Biochemist: The target is a DUF6894 domain-containing protein from Bradyrhizobium erythrophlei: MQKFFFDMKDGVPLRDSVGLEFKTNADAIAHCKVLAQHFRDESLRDDQDLEISVVNALGREIHRQFVHRE

The starting antibody Fv, numbered sequentially along each chain, is: VH: EVQLVESGAEVKKPGASVKVSCKASGYDGFDFFLHWVRQAPGQRLEWMGWIFWFIGAAKYSQKFQDRVTITRDTSASTAYMELSSLRSEDTAIYYCARRRPGSSSSGRTPPHSTFYYWGQGTLVTVSS VL: QSALTQPASVSGSPGQSITISCTGTSSDVGGRSSVSWFQQHPGKAPKLMLYDVSKRPSGVSSRFSGSKSGNTASLTISGLQAEDEADYYCSSYFKSMTKVFGGGTKLTVL

The predicted pose of the binder on its target:
């Protein structure tokens, strides 16, 4: 199990201070897509610049995506 | 069915802080936003902020960002809103609210209904 | 924090239709599809009447309808009834992942 952090950004970053454990990077990236959907469901999808970053325990960003896209 | 139960009424002096709790029941998911909204007597609803339960990230309205902190305790299924440096104009009913359940992490996305469930409200009175 | 603009009061007789407006800017109501409406009776928590401009949650009468044009969203109540007398609030997504409410409208049924 590895710990990953899901930071959000729309100008000013919101850092994930808790993190979640997943077996693989692929599992963490799949979860990022689920989080993006939750943000769209809360009507945050109107923010074209909103992004989520997946960051590993070493501080490396392994994935980034827009909430509106994919 | 989801229920949001808030802590009891509080009386505070100016300059103090208050911490209101909101316990969520009837839903085991962790993929939701919990919002705090207040209403002074005879006044409009004011959005204060939200916390995204899953990661604990919070966002605040510009008006309150210097004085409000929203947190949660996942093991207790409870969110907290703390407002510091209280003034008489902070006398209000404080509500927690959230959308209808339905897990985006495990299935179909429910319709957008951000403020569907509301707590019963917590009266905070700030008297000099 | 800016409030969305609503008329302070609106009145109507039983059976009439009334409309409550909610005016913002291109960065909130005008640019957003996530406008909601709430009914609040005295001493009660707000109740969600419409979301996403025009969608009704289950249990909300089809007498309540919504629309949006430009920077203005509208709540229309047809077949006005005495129990519709309440305060009505709109809300919208606001910049940087925040929300905003309108100033509220007191509906009086004469």

Structural biologist: All the structures and binding effects we discuss are predicted by computation, not measured at the bench.

Biochemist: What comes of VH D to E at position 31 with VL S to Y at position 96?

Structural biologist: The modelled interaction gets stronger, making this the parent sequence. The starting antibody has no reliable placement, but now VH E31 rests against target L35 and H38, its backbone hydrogen-bonding to the latter. VL Y96 only grazes target D10 and D47. Either mutation could be responsible.

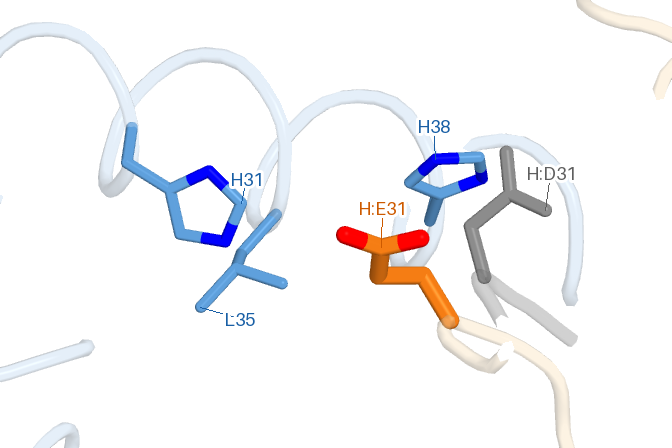
VH D to E at position 31, old side chain gray and new orange, with target H31, L35 and H38 in blue. Here and below, any dashes link polar atoms that lie close in one sampled model; the description keeps to bonds found in a majority of the models.

Biochemist: And VH H to R at position 112?

Structural biologist: Predicted binding weakens. The histidine merely brushes target R40, D41 and S43, which hardly explains why arginine leaves the docking uncertain.

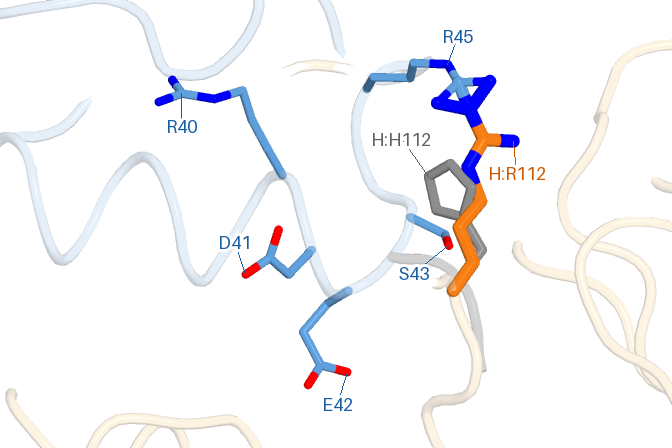
VH H to R at position 112, near target R40, D41 and S43.

Biochemist: What about VH R to G at position 99?

Structural biologist: That is predicted to destabilize the complex greatly. The arginine forms salt bridges with target D41 and E42 and a hydrogen bond with target H38. Glycine has no side chain to supply these, probably why no convincing arrangement remains.

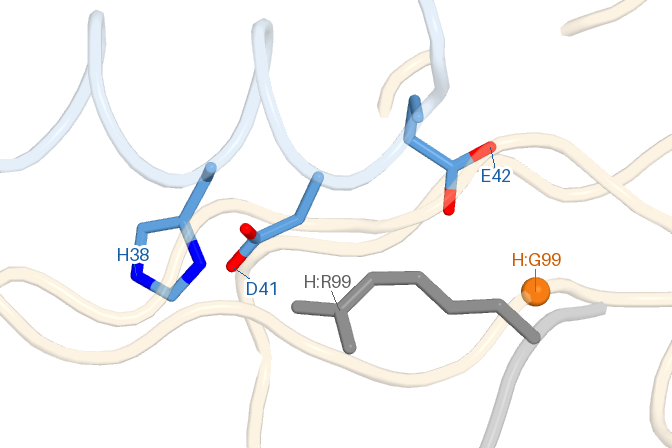
VH R to G at position 99, overlaid on the parent's pose, with target H38, D41 and E42.

Biochemist: VH K to E at position 59, plus VL Y to N at position 96?

Structural biologist: The modelled interaction gets much weaker, with no dependable binding mode. VH K59 pairs with target D10, which glutamate would plausibly repel, though replacing the VL tyrosine may also matter.

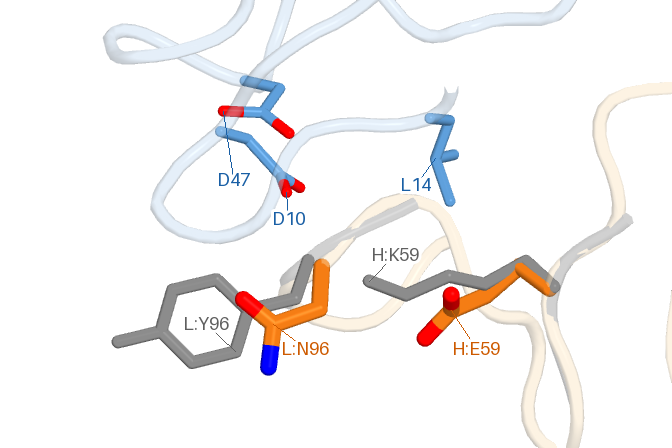
VH K to E at position 59 and VL Y to N at position 96, overlaid on the parent's pose, with target D10 and D47.

Biochemist: How does VH R to H at position 99 fare with VL M to K at position 97?

Structural biologist: It is predicted to bind far more weakly, and its placement is unclear. Histidine, shorter and mostly neutral, is unlikely to preserve arginine's salt bridges. Lysine adds charge where methionine contacts target D10 and the hydrophobic L44 and L50.

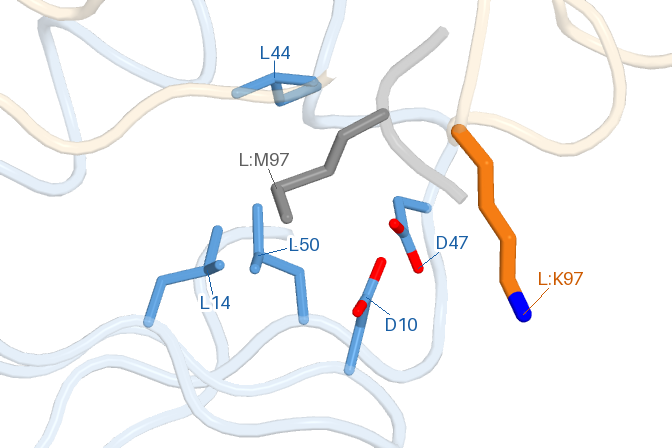
VL M to K at position 97, overlaid on the parent's pose, with target D10, L44 and L50.

Biochemist: Next, VH F to V at position 33 and VL Y to S at position 93?

Structural biologist: Expected binding is weaker, with no settled orientation. Both mutations remove contacting rings: VH F33 lies against target F39, E42 and L44, while VL Y93 meets target L44 and hydrogen-bonds to target D47. Their effects can't be separated.

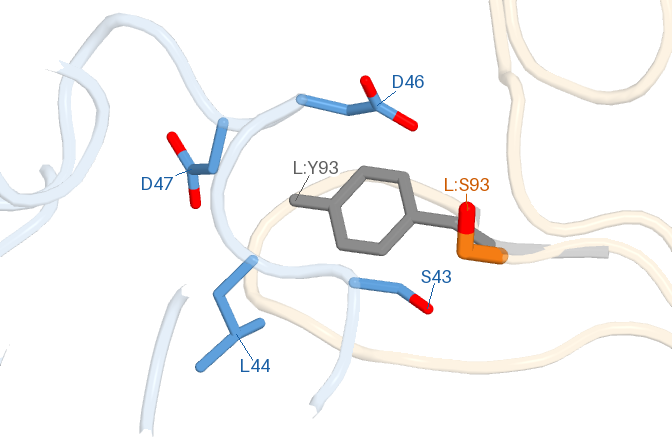
VL Y to S at position 93, overlaid on the parent's pose, with target L44 and D47.

Biochemist: VH F to H at position 52, with VL S to G at position 33?

Structural biologist: This step is predicted to destabilize the complex, leaving its geometry uncertain. VH F52 covers target L35 and F39, a greasy patch that may suit polar histidine poorly. VL S33 only skims target D46, but glycine could loosen its loop.

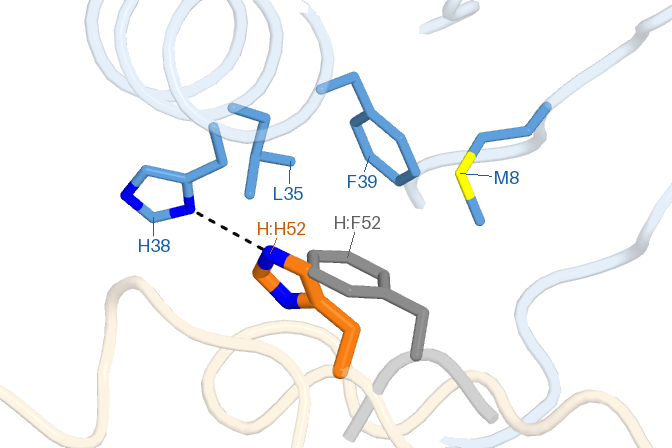
VH F to H at position 52, near target L35 and F39.

Biochemist: What about two VH mutations, F to K at position 33 and F to L at position 54?

Structural biologist: Modelled binding weakens sharply, and no clear docking emerges. Lysine brings charge toward target F39 and L44, while leucine replaces a ring nestled against target F6, L20, H31 and L35. Packing could suffer at either site.

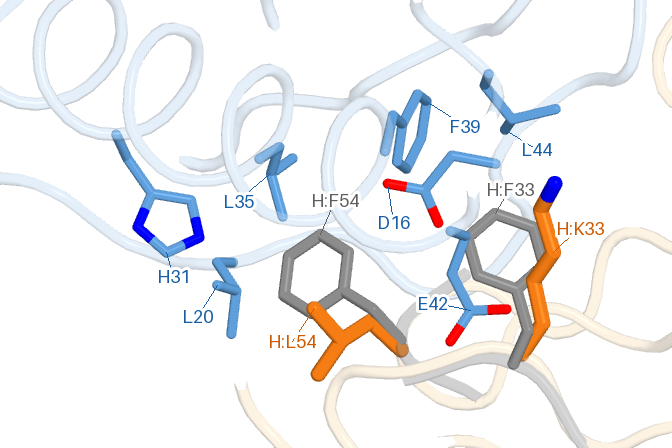
VH F to K at position 33 and F to L at position 54, overlaid on the parent's pose, with target L20, L35 and F39.

Biochemist: And VH E to L at position 31 with VH H to R at position 112?

Structural biologist: The antibody is predicted to bind more weakly and can't be placed reliably. Leucine replaces the glutamate beside target L35 and H38, but the arginine alone is already unfavorable in this parent sequence, so leucine's role is unclear.

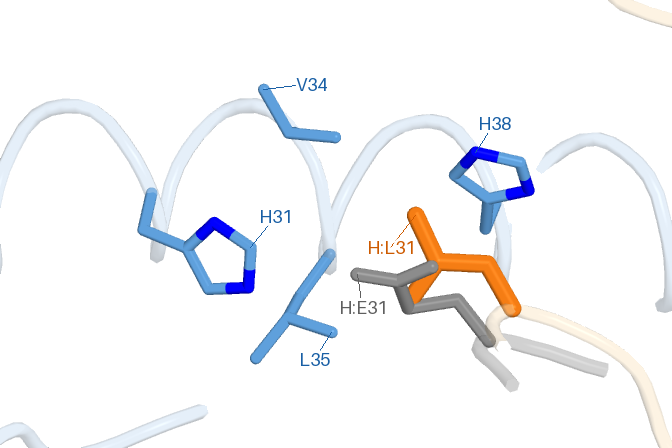
VH E to L at position 31, near target L35 and H38.

Biochemist: VH F to E at position 54, together with VL Y to T at position 93?

Structural biologist: They are predicted to stabilize the complex, and both carry forward. VH E54 keeps contact with target L20 and hydrogen-bonds to target H31, perhaps offsetting the missing ring. VL T93 gives up the bond to target D47, just brushing target E42 and S43. VH F33 and VL M97 leave target L44, while VL M97 gains target S43 and VL Y96 settles against target D10. Neither mutation can take sole credit.

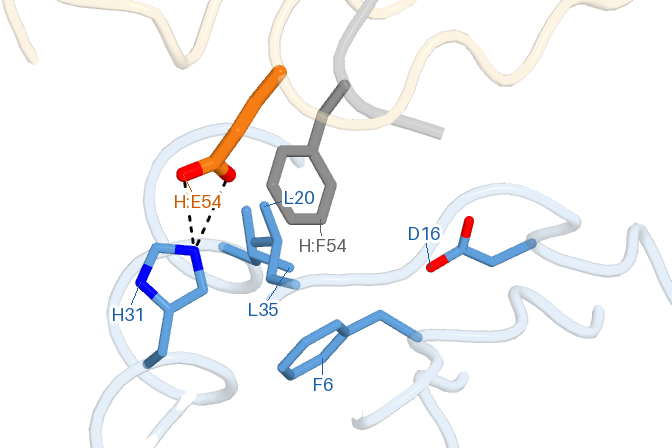
VH F to E at position 54, near target L20 and H31.

Biochemist: What follows from VH G to V at position 102 and VH S to D at position 104?

Structural biologist: The modelled interaction gets weaker. Valine reaches target H38, but the serine's hydrogen bonds to target Q37 and D41 vanish, possibly because the two aspartates repel. VL S34 also loses its bond to target D46, although VL K95 gains one to target D10's backbone.

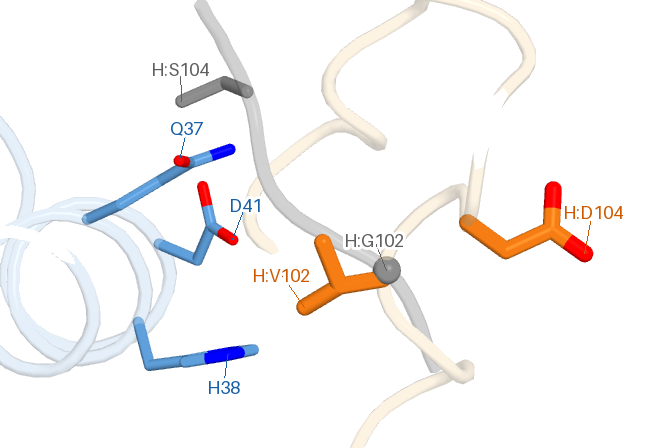
VH G to V at position 102 and S to D at position 104, with the parent overlaid on the new pose, near target Q37, H38 and D41.

Biochemist: How about VH I to L at position 55 with VH H to R at position 112?

Structural biologist: This variant is predicted to bind more tightly and becomes the parent sequence. Isoleucine contacts only target D16, whereas leucine also reaches the target's hydrophobic F6 and L20. VH R112 turns glancing contacts into packing against target S43 and a backbone hydrogen bond with target D41, though VH S104 loses its bond to target Q37. Since this arginine is unfavorable earlier, the gain may come from leucine or the changed surroundings.

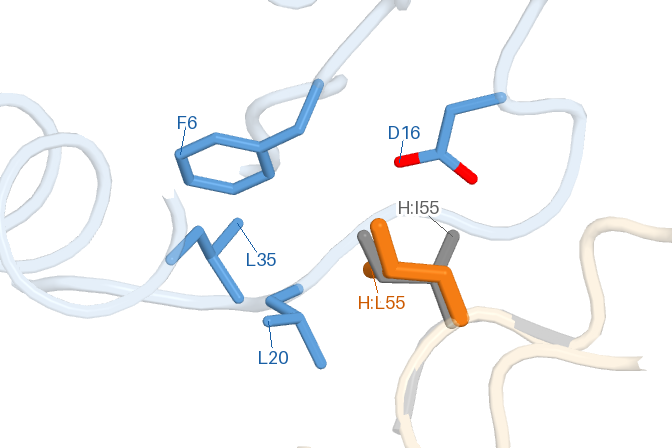
VH I to L at position 55, near target F6, D16 and L20.

Biochemist: VH S to I at position 105?

Structural biologist: Predicted binding is weaker. Isoleucine leans on target V34 and Q37 but loses serine's hydrogen bond to the latter, and VL K99 loses its bond to target E42's backbone. New contacts here and elsewhere apparently don't compensate.

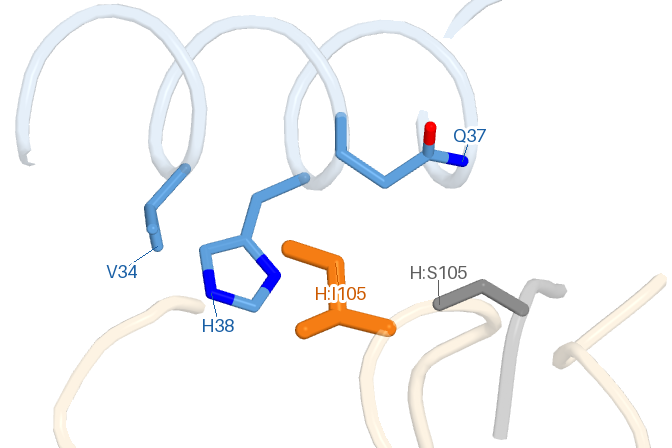
VH S to I at position 105, near target V34 and Q37.

Biochemist: And VH F to H at position 33 with VH L to I at position 55?

Structural biologist: The modelled interaction gets far weaker. Histidine keeps the contacts with target F39 and E42 and hydrogen-bonds to the latter, but VH H35 loses its own bond there. Isoleucine trades target L20 for M8, VH E54 also leaves target L20, and VH E31 loses its bond to target H38. These losses seem to outweigh the new contacts, and either mutation could contribute.

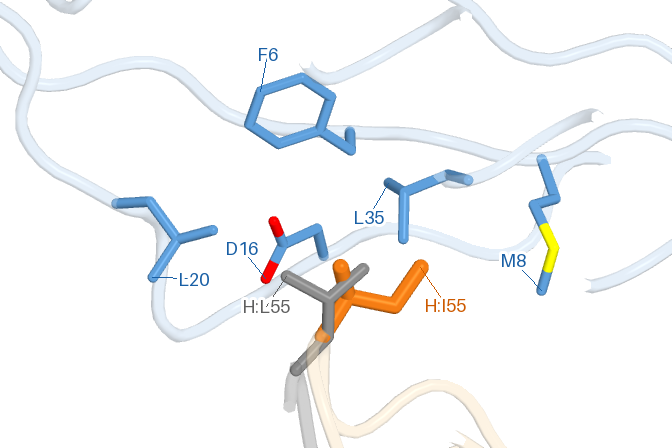
VH L to I at position 55, near target F6, M8, D16 and L20.

Biochemist: What about VH L to I at position 55 with VH R to Q at position 99?

Structural biologist: The pair is predicted to destabilize the complex severely, leaving no trustworthy arrangement. Neutral glutamine can't form arginine's salt bridges with target D41 and E42. That is the likely cause, though disturbing leucine's fit against target F6, D16 and L20 may add to it.

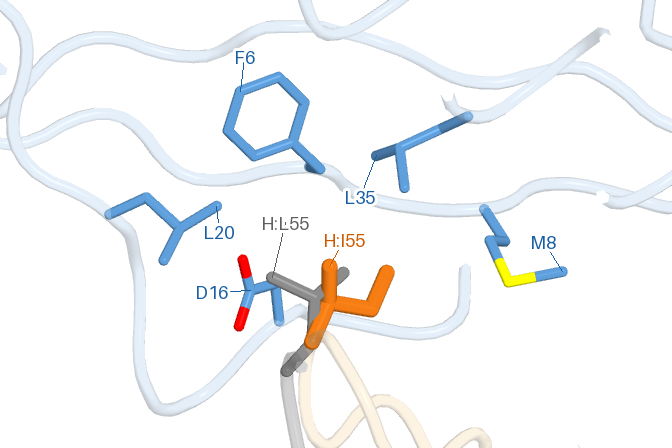
VH L to I at position 55, with target F6, D16 and L20.

Biochemist: And VL R to N at position 32?

Structural biologist: It is predicted to bind far more tightly, and the mutation is kept. Arginine only grazes target D46, while asparagine settles against target R45, perhaps because like charges no longer repel. Elsewhere, VL K95 gains a salt bridge with target D49, VL Y96 meets target K9, and VH F52 reaches target M8.

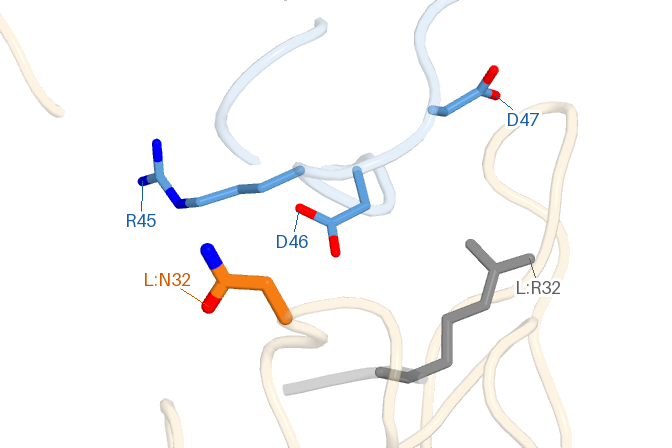
VL R to N at position 32, near target R45, D46 and D47.

Biochemist: Which design comes out best overall?

Structural biologist: That one, with a confidently modelled interface and far stronger predicted binding than the start. It carries VH E31, E54, L55 and R112, and VL N32, T93 and Y96: VH: EVQLVESGAEVKKPGASVKVSCKASGYDGFEFFLHWVRQAPGQRLEWMGWIFWELGAAKYSQKFQDRVTITRDTSASTAYMELSSLRSEDTAIYYCARRRPGSSSSGRTPPRSTFYYWGQGTLVTVSS VL: QSALTQPASVSGSPGQSITISCTGTSSDVGGNSSVSWFQQHPGKAPKLMLYDVSKRPSGVSSRFSGSKSGNTASLTISGLQAEDEADYYCSSTFKYMTKVFGGGTKLTVL

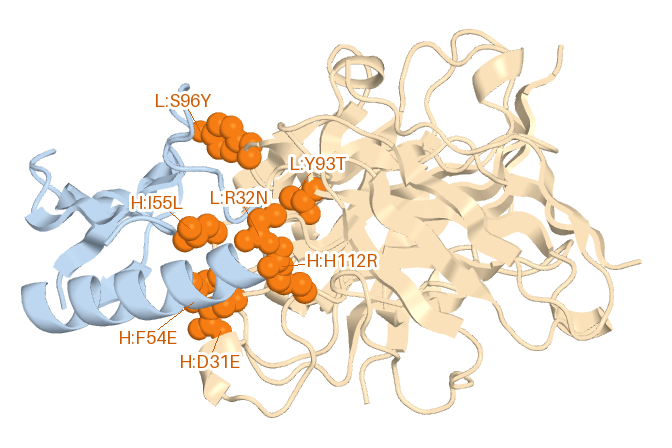
The final complex, target pale blue and antibody pale orange, with side chains that differ from the start as orange spheres.

Biochemist: So what does this target want from a binder?

Structural biologist: The predictions favor positive side chains facing its acids: VH R99 at target D41 and E42, VL K99 at target E42, and VL K95 at target D10, D47 and D49. They favor hydrophobic VH F33, VH F52 and VL M97 around target F39, and VH L55 beside target L20. Hydrogen bonds complete the interface, from the small VH S104 and S105 to target D41 and Q37, VH E54 to target H31, and VL Y96 to the target backbone around D10.

They disfavor replacing VH R99, bulky isoleucine at VH 105, and arginine at VL 32 near target R45. Paired mutations suggest, less firmly, avoiding acids at VH 59 and 104, and polar or charged replacements in the hydrophobic cluster around target F39.